User: How can a nanobody grip a surface that mixes greasy side chains, charges and exposed backbone? The target is a HigB family toxin from a type II toxin-antitoxin system of Chamaesiphon.

Target sequence: MHIISRKRLLEFAKIHADSETPLDTWYRIAKAAEWQNLVELREAYPSADLVGIYTIFNIKGNHYRLIGEINYRSGTIFVRDILTHAEYDKDEWK

Starting nanobody: QVQLQESGGGLVQAGGSLRLSCTTSGRTSSIAAISWFRQAPGEEREFVGAIVWSVDFTDYADSVKGRFTISRDNAKNTFYLQMNSLKTEDTAVYYCAAQEDATYFGESFADYWGQGTQVTVSS

The two are predicted to dock like this:
């Protein structure tokens, strides 16, 4: 998949240092992937959830959430936000 | 519900090669990734590498990159660690581990463990 943008991952990791390696792992897996739908995506990330137009990935187990918008036709993932578990549970990101 | 068994360990000369096997059984359809770890006597268990086969993705520790290769057989029940250009510092018990999610490749994120197989590299 084409990931827009890695910069957002790096900025989050500056604030949450323990997210650096987990986010890099997610980035490298997603970049290598050719997911055509949520079913294929869930083979690697079975806990990924669809909430409206957003696909929610767990990062470092349940510590973080990556909010992505996926265009399967273009093979692109837009990184909309990265949140702590607590921030995600507030539902303010929707 | 997933069982892992390592095999193929033994004694090998420095510069030699060895292939380890990890045979999986049970509810294997729930497994997203296989990882290899190793532990030398008196040392902490360290990550060696991982495979996420649904994506055709592998990752390796810097200490083994270019020398070790992880692969899967076509039956999808056996995973291999091909170890080339072995060094005496590669001497350890090697473990395969399985996890249901590819979110991170840490020891604490593995859901299932094998019993380990000894690799001894002589000079």
């Amino acid at each position: 998949m084409h990931i827009i943008s890695r910069k957002r991952l790096l900025e989050f990791a500056k604030i949450h240092a323990d997210s650096e390696t987990p986010l890099d792992t997610w980035y490298r897996i997603a970049k290598a992937a050719e997911w055509q739908n949520l079913v294929e995506l869930r083979e690697a990330y079975p806990s990924a959830d669809l909430v409206g137009i957003y696909t929610i990935f767990n990062i470092k187990g349940n510590h973080y959430r990556l909010i992505g918008e996926i265009n399967y036709r273009s093979g692109t993932i837009f990184v909309r936000d990265i949140l702590t578990h607590a921030e995600y549970d507030k539902d303010e990101w929707k | 519900q997933v069982q892992l068994q390592e095999s193929g360990g033994g004694l090998v000369q420095a510069g030699g090669s060895l292939r380890l096997s990890c045979t999986t059984s049970g509810r294997t359809s729930s497994i997203a990734a296989i990882s290899w770890f190793r532990q030398a006597p008196g040392e902490e268990r360290e990550f060696v590498g991982a495979i996420v086969w649904s994506v055709d993705f592998t990752d390796y520790a810097d200490s083994v990159k270019g020398r070790f290769t992880i692969s899967r057989d076509n039956a999808k029940n056996t995973f291999y660690l091909q170890m080339n250009s072995l060094k005496t510092e590669d001497t350890a018990v090697y473990y395969c581990a399985a996890q249901e999610d590819a979110t991170y490749f840490g020891e604490s994120f593995a859901d299932y463990w094998g019993q380990g197989t000894q690799v001894t590299v002589s000079s």

Expert: It has to cover nonpolar patches while finding partners for the polar groups it shields from water. This site spans helical residues such as the target's R28 and I29, strand residues N58 and I59, and loops around Y45 and K60. Numbering runs sequentially along each chain, without an antibody scheme.

All structures and outcomes here are computed, not measured. Each design is built on and compared with the best so far, the template, which is initially the starting nanobody.

User: Tell me if F57I in the binder's CDR2 compromises binding.

Expert: Yes, predicted binding is compromised. F57 lies against the target's R28 and I29. Isoleucine keeps both and reaches target A32, while contacts elsewhere come and go. A flat ring may cover this helix better than a branched chain does.

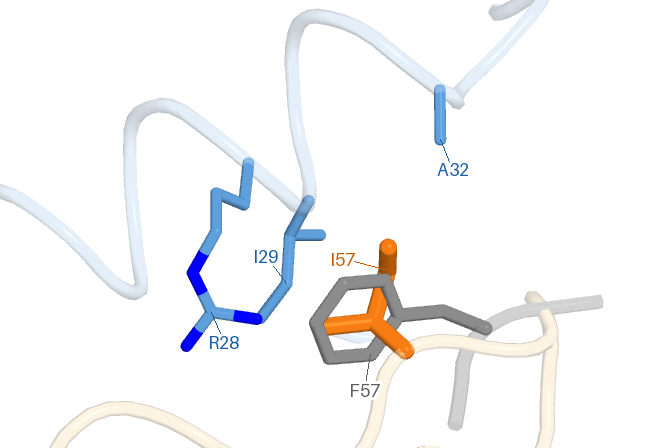
F57I beside target R28, I29 and A32, with the old side chain gray, the new one orange and target residues blue. Dashes in these pictures mark polar contacts in a single prediction; the text goes by what most predictions agree on, which may be fewer bonds.

User: Characterise the effect of F57T on binding.

Expert: Very unfavourable: predicted binding suffers greatly. The design has no reliable placement on the target, so its contacts are unknown. Small, polar threonine is probably a poor substitute for the ring against target R28 and I29.

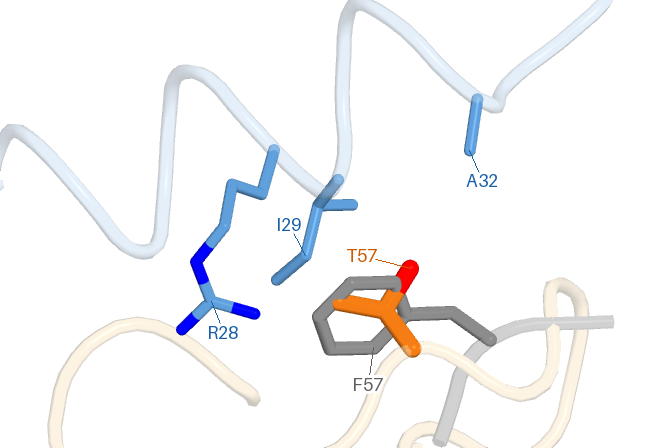
F57T near target R28, I29 and A32.

User: Do F57R and Y104D together make this a weaker binder?

Expert: Yes, a far weaker one in the prediction, with no trustworthy bound arrangement. Charges replace two rings, one against target R28 and I29, the other against target T21 and P22. The new arginine might repel R28, but neither mutation can be blamed separately.

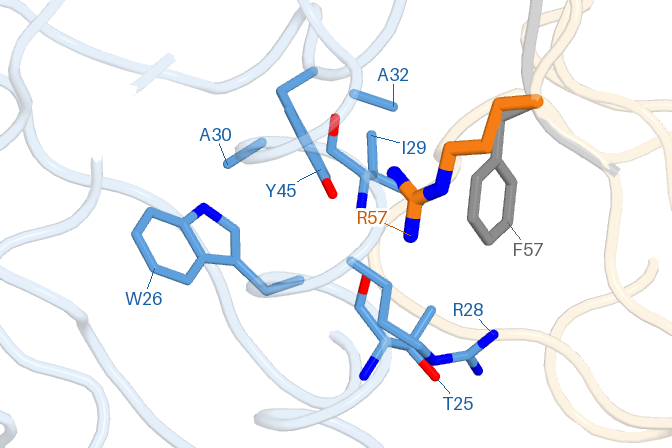
F57R laid onto the template's pose, near target T25, R28, I29 and A32.

User: Is the T103N variant, in CDR3, a weaker or stronger partner?

Expert: Stronger, the predictions suggest. Threonine rests against the target's Y45 and N58, whereas asparagine hydrogen-bonds to the backbone of target N58, K60 and G61 and touches I59. Binder D101 also gains a hydrogen bond to target S47. The amide seems well suited to this exposed backbone, and the design becomes the template.

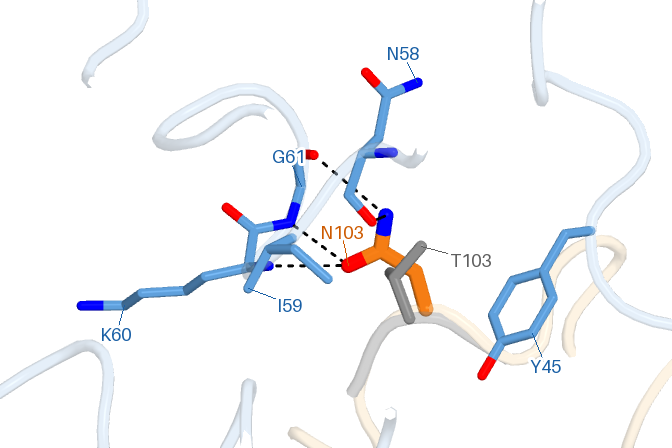
T103N among target Y45, N58, I59, K60 and G61.

User: After V55F, does the binder attach better than before?

Expert: No, it is predicted to attach less well. This CDR2 valine sits against the target's A33 and W35. Phenylalanine keeps A33 but trades W35 for target A32, which suggests that the ring cannot settle where valine does.

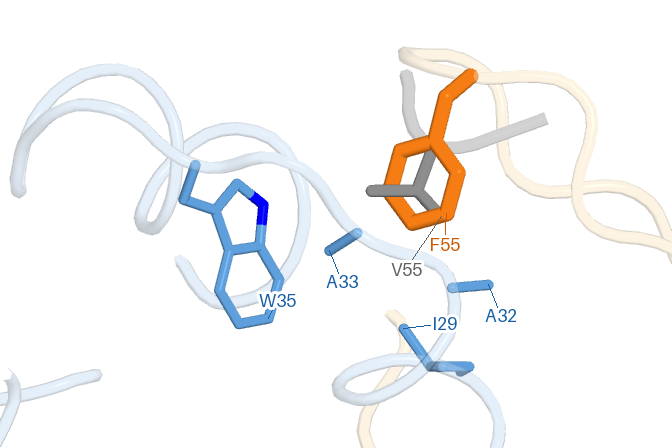
V55F beside target I29, A32, A33 and W35.

User: Would V55W make binding worse or better?

Expert: Far worse, as modelled. No dependable complex emerges, so there are no new contacts to inspect. Together with the phenylalanine result, this suggests limited room beside target A33 and W35.

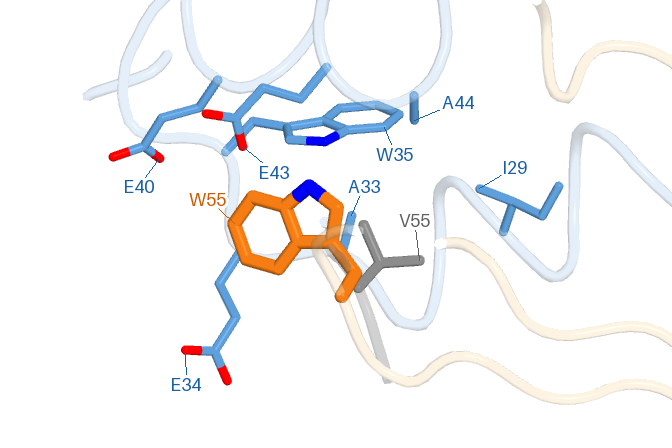
V55W with nearby target residues, including A33, W35 and E43.

User: Tell me if F57V with N103G compromises binding.

Expert: Yes, computed binding is compromised. Valine still touches target R28 and I29, though it offers less surface than phenylalanine. Glycine makes a backbone hydrogen bond to target K60 but loses asparagine's bonds to N58 and G61. Either mutation could account for the decline.

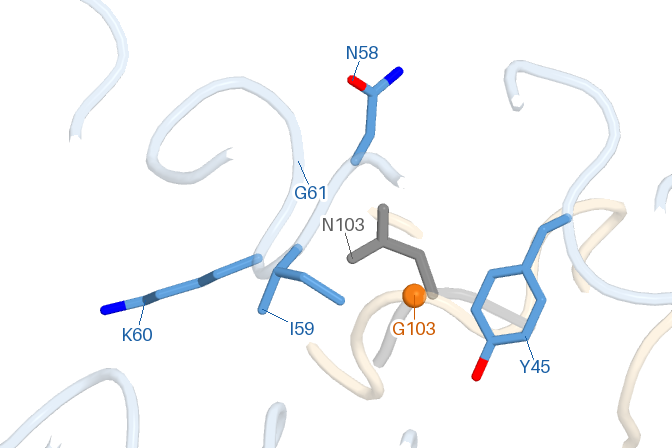
N103G beside target N58, K60 and G61.

User: Characterise the effect of E100K.

Expert: Favourable: predicted binding improves. Both side chains at this CDR3 position only graze target P46, so direct contact does not explain it. Nearby, binder D101 gains a hydrogen bond to the backbone of target S47, and the backbone of binder A102 gains one to target Y45, although other contacts lapse. The loop may be settling differently. K100 joins the template.

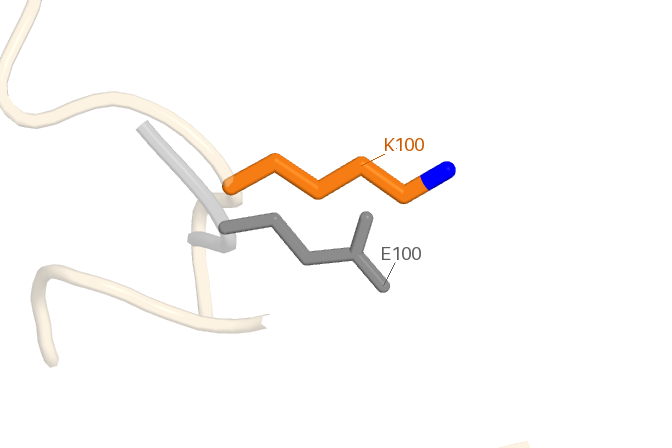
E100K, with no target residue close enough to be drawn.

User: Does D59Q make this a weaker binder?

Expert: Yes, it is expected to be weaker. D59 in CDR2 forms a salt bridge with the target's R28. Neutral glutamine loses it and merely brushes target T25, so polarity without the charge appears insufficient.

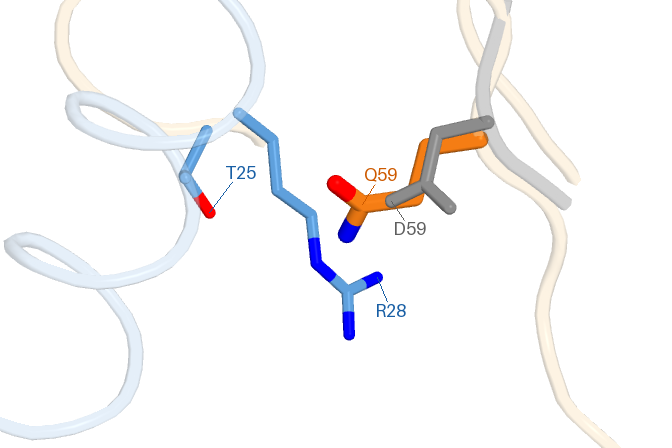
D59Q near target T25 and R28.

User: Is the design with F57Y and D101M a weaker or stronger partner?

Expert: Much weaker, by prediction. Tyrosine keeps the contacts with target R28 and I29, but the salt bridge from binder D59 disappears. Methionine leans on target P46, giving up aspartate's contact with Y45 and hydrogen bonds to S47. These polar losses plausibly matter, though each mutation's share is unknown.

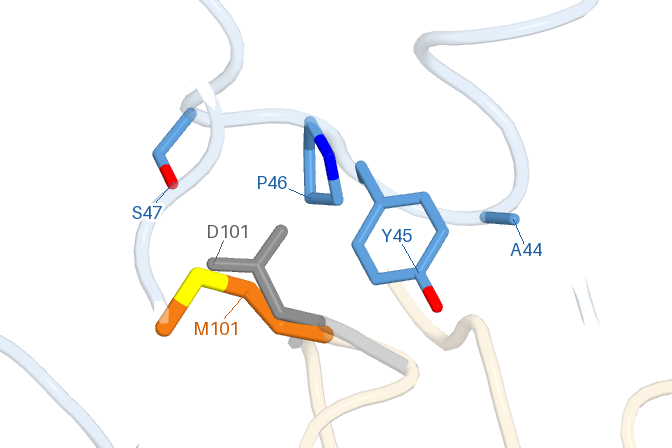
D101M beside target A44, Y45, P46 and S47.

User: After D59W, does the binder attach better?

Expert: No, it is modelled to attach far less well. Tryptophan lies against target T25, and the salt bridge to R28 is gone. Glutamine loses that bridge too, so the larger penalty here may reflect the added bulk.

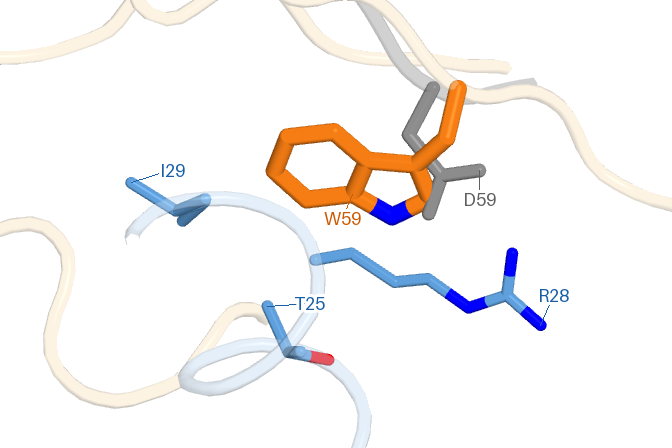
D59W near target T25, R28 and I29.

User: Would the binder mutations A32Y and Y104D make it worse or better?

Expert: Much worse in the prediction, which yields no convincing bound position. In the template, A32 of CDR1 touches target A44, and binder Y104 covers target T21 and P22. Tyrosine might crowd the first spot and aspartate leave the second bare. Both designs containing Y104D fare badly, but neither tests it alone.

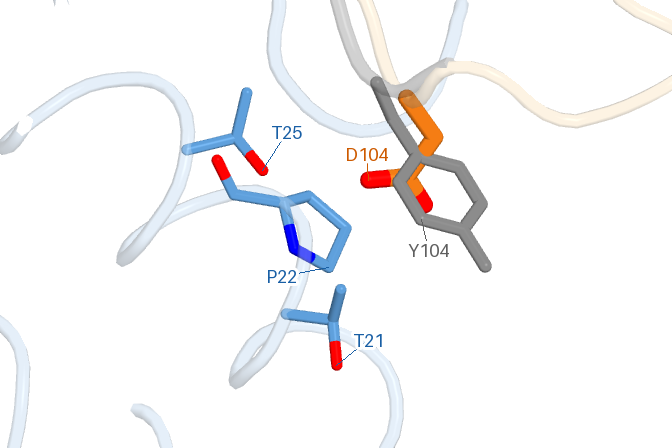
Y104D beside target T21, P22 and T25.

User: Tell me if A102W with N103Y compromises binding.

Expert: Yes, predicted binding is severely compromised. The backbone of binder A102 hydrogen-bonds to target A44 and Y45, and binder N103 bonds to the backbone of target N58 and K60. Those bonds vanish: tryptophan instead presses against target T25, I29 and Y45, and tyrosine against N58 and G61. For this pair, extra aromatic surface apparently cannot repay the lost hydrogen bonds.

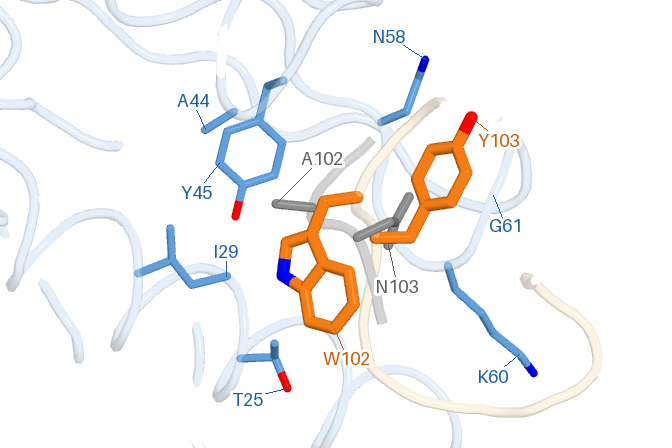
A102W and N103Y among target residues including T25, I29, Y45, N58 and G61.

User: Characterise the effect of N103D with S108E.

Expert: Favourable: computed binding improves, and both enter the template. Position 103 now hydrogen-bonds to the backbone of target K60 and G61, instead of N58 and K60. A carboxylate is a good acceptor for backbone NH groups and may also suit the nearby lysine. Binder position 108 has no lasting target contact before or after, but the gain can only be assigned to the pair.

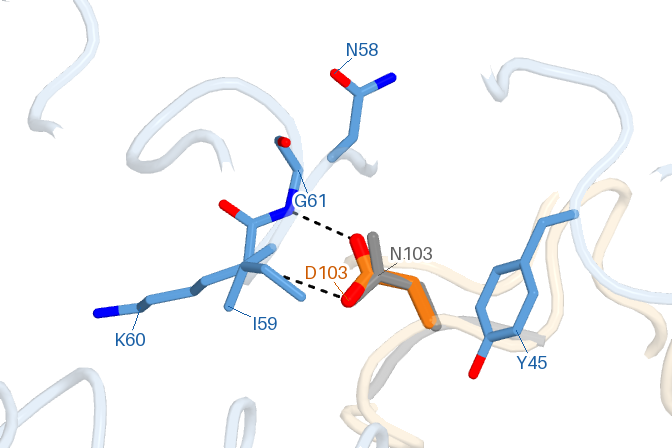
N103D beside target N58, K60 and G61.

User: Is the D103T variant a weaker or stronger partner?

Expert: Weaker, it appears from the prediction. Restoring threonine removes the hydrogen bonds to target K60 and G61, leaving only glancing contact with target P22, T25, Y45 and N58. Both asparagine and aspartate outperform threonine here, probably because they reach the target's backbone.

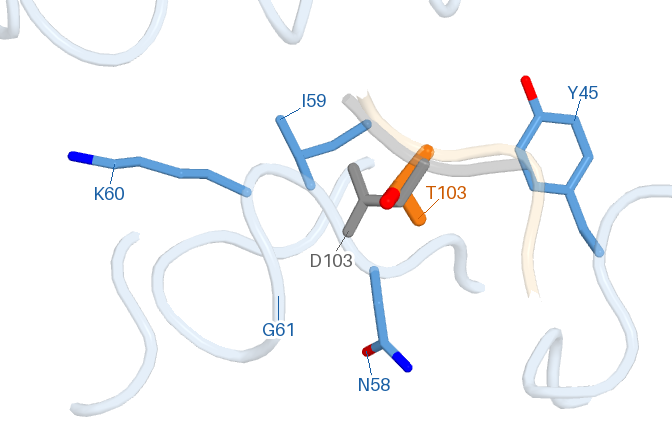
D103T near target Y45, N58, K60 and G61.

User: After A32V and F109I, does the binder attach better than before?

Expert: Yes, it is predicted to attach better, and both mutations are kept. Where alanine touches only target A44, valine also reaches E43 and P46. In CDR3, isoleucine retains phenylalanine's contact with target K60 but loses G61, while binder Y104 gains target T25 and K60 and leaves T21. Valine may fill spare space, though neither mutation is tested alone.

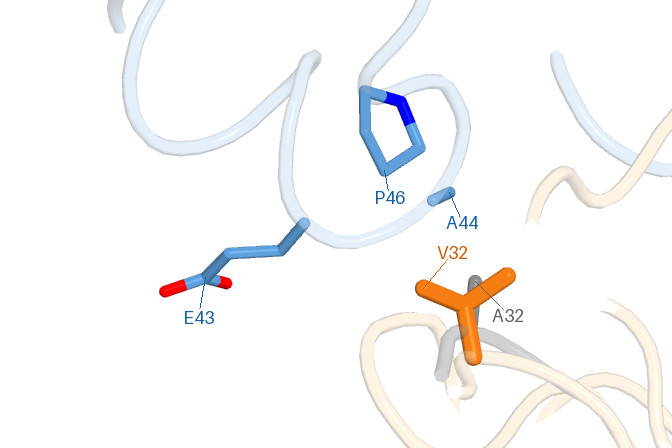
Binder mutation A32V beside target E43, A44 and P46.

User: Which design ranks highest overall?

Expert: This latest template, which differs from the start by A32V, E100K, T103D, S108E and F109I. Its predicted binding is far better than the starting nanobody's, and its interface is modelled with confidence.

Its sequence is: QVQLQESGGGLVQAGGSLRLSCTTSGRTSSIVAISWFRQAPGEEREFVGAIVWSVDFTDYADSVKGRFTISRDNAKNTFYLQMNSLKTEDTAVYYCAAQKDADYFGEEIADYWGQGTQVTVSS

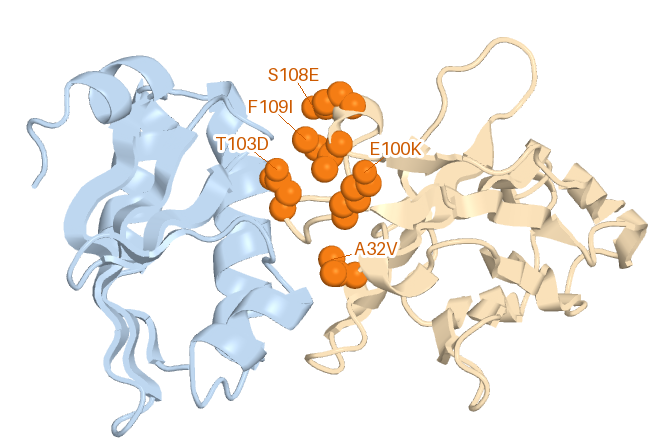
The whole final complex, with the target pale blue, the binder pale orange and side chains that differ from the start as orange spheres.

User: What does this target want from a binder?

Expert: The predictions favour a CDR2 that pairs close nonpolar packing with a salt bridge. That means phenylalanine at 57 against target R28 and I29, compact valine at 55 beside target A33 and W35, and aspartate at 59 facing target R28.

In CDR3 they favour short side chains and hydrogen bonds: aspartate at 101 for target S47, alanine at 102 with its backbone bonded to target A44, and aspartate or asparagine at 103 for the target backbone around K60. Alongside these, binder Y104 and F105 cover the target helix around P22 and T25. Lysine is preferred to glutamate at 100 despite scant contact, while binder V32, E108 and I109 have support only from paired mutations.

The predictions argue against large rings at 55, smaller side chains at 57, loss of the negative charge at 59 and threonine at 103. With less certainty, because the mutations come in pairs, they also discourage replacing the ring at 104 with aspartate and trading the hydrogen bonds of positions 101 to 103 for hydrophobic bulk.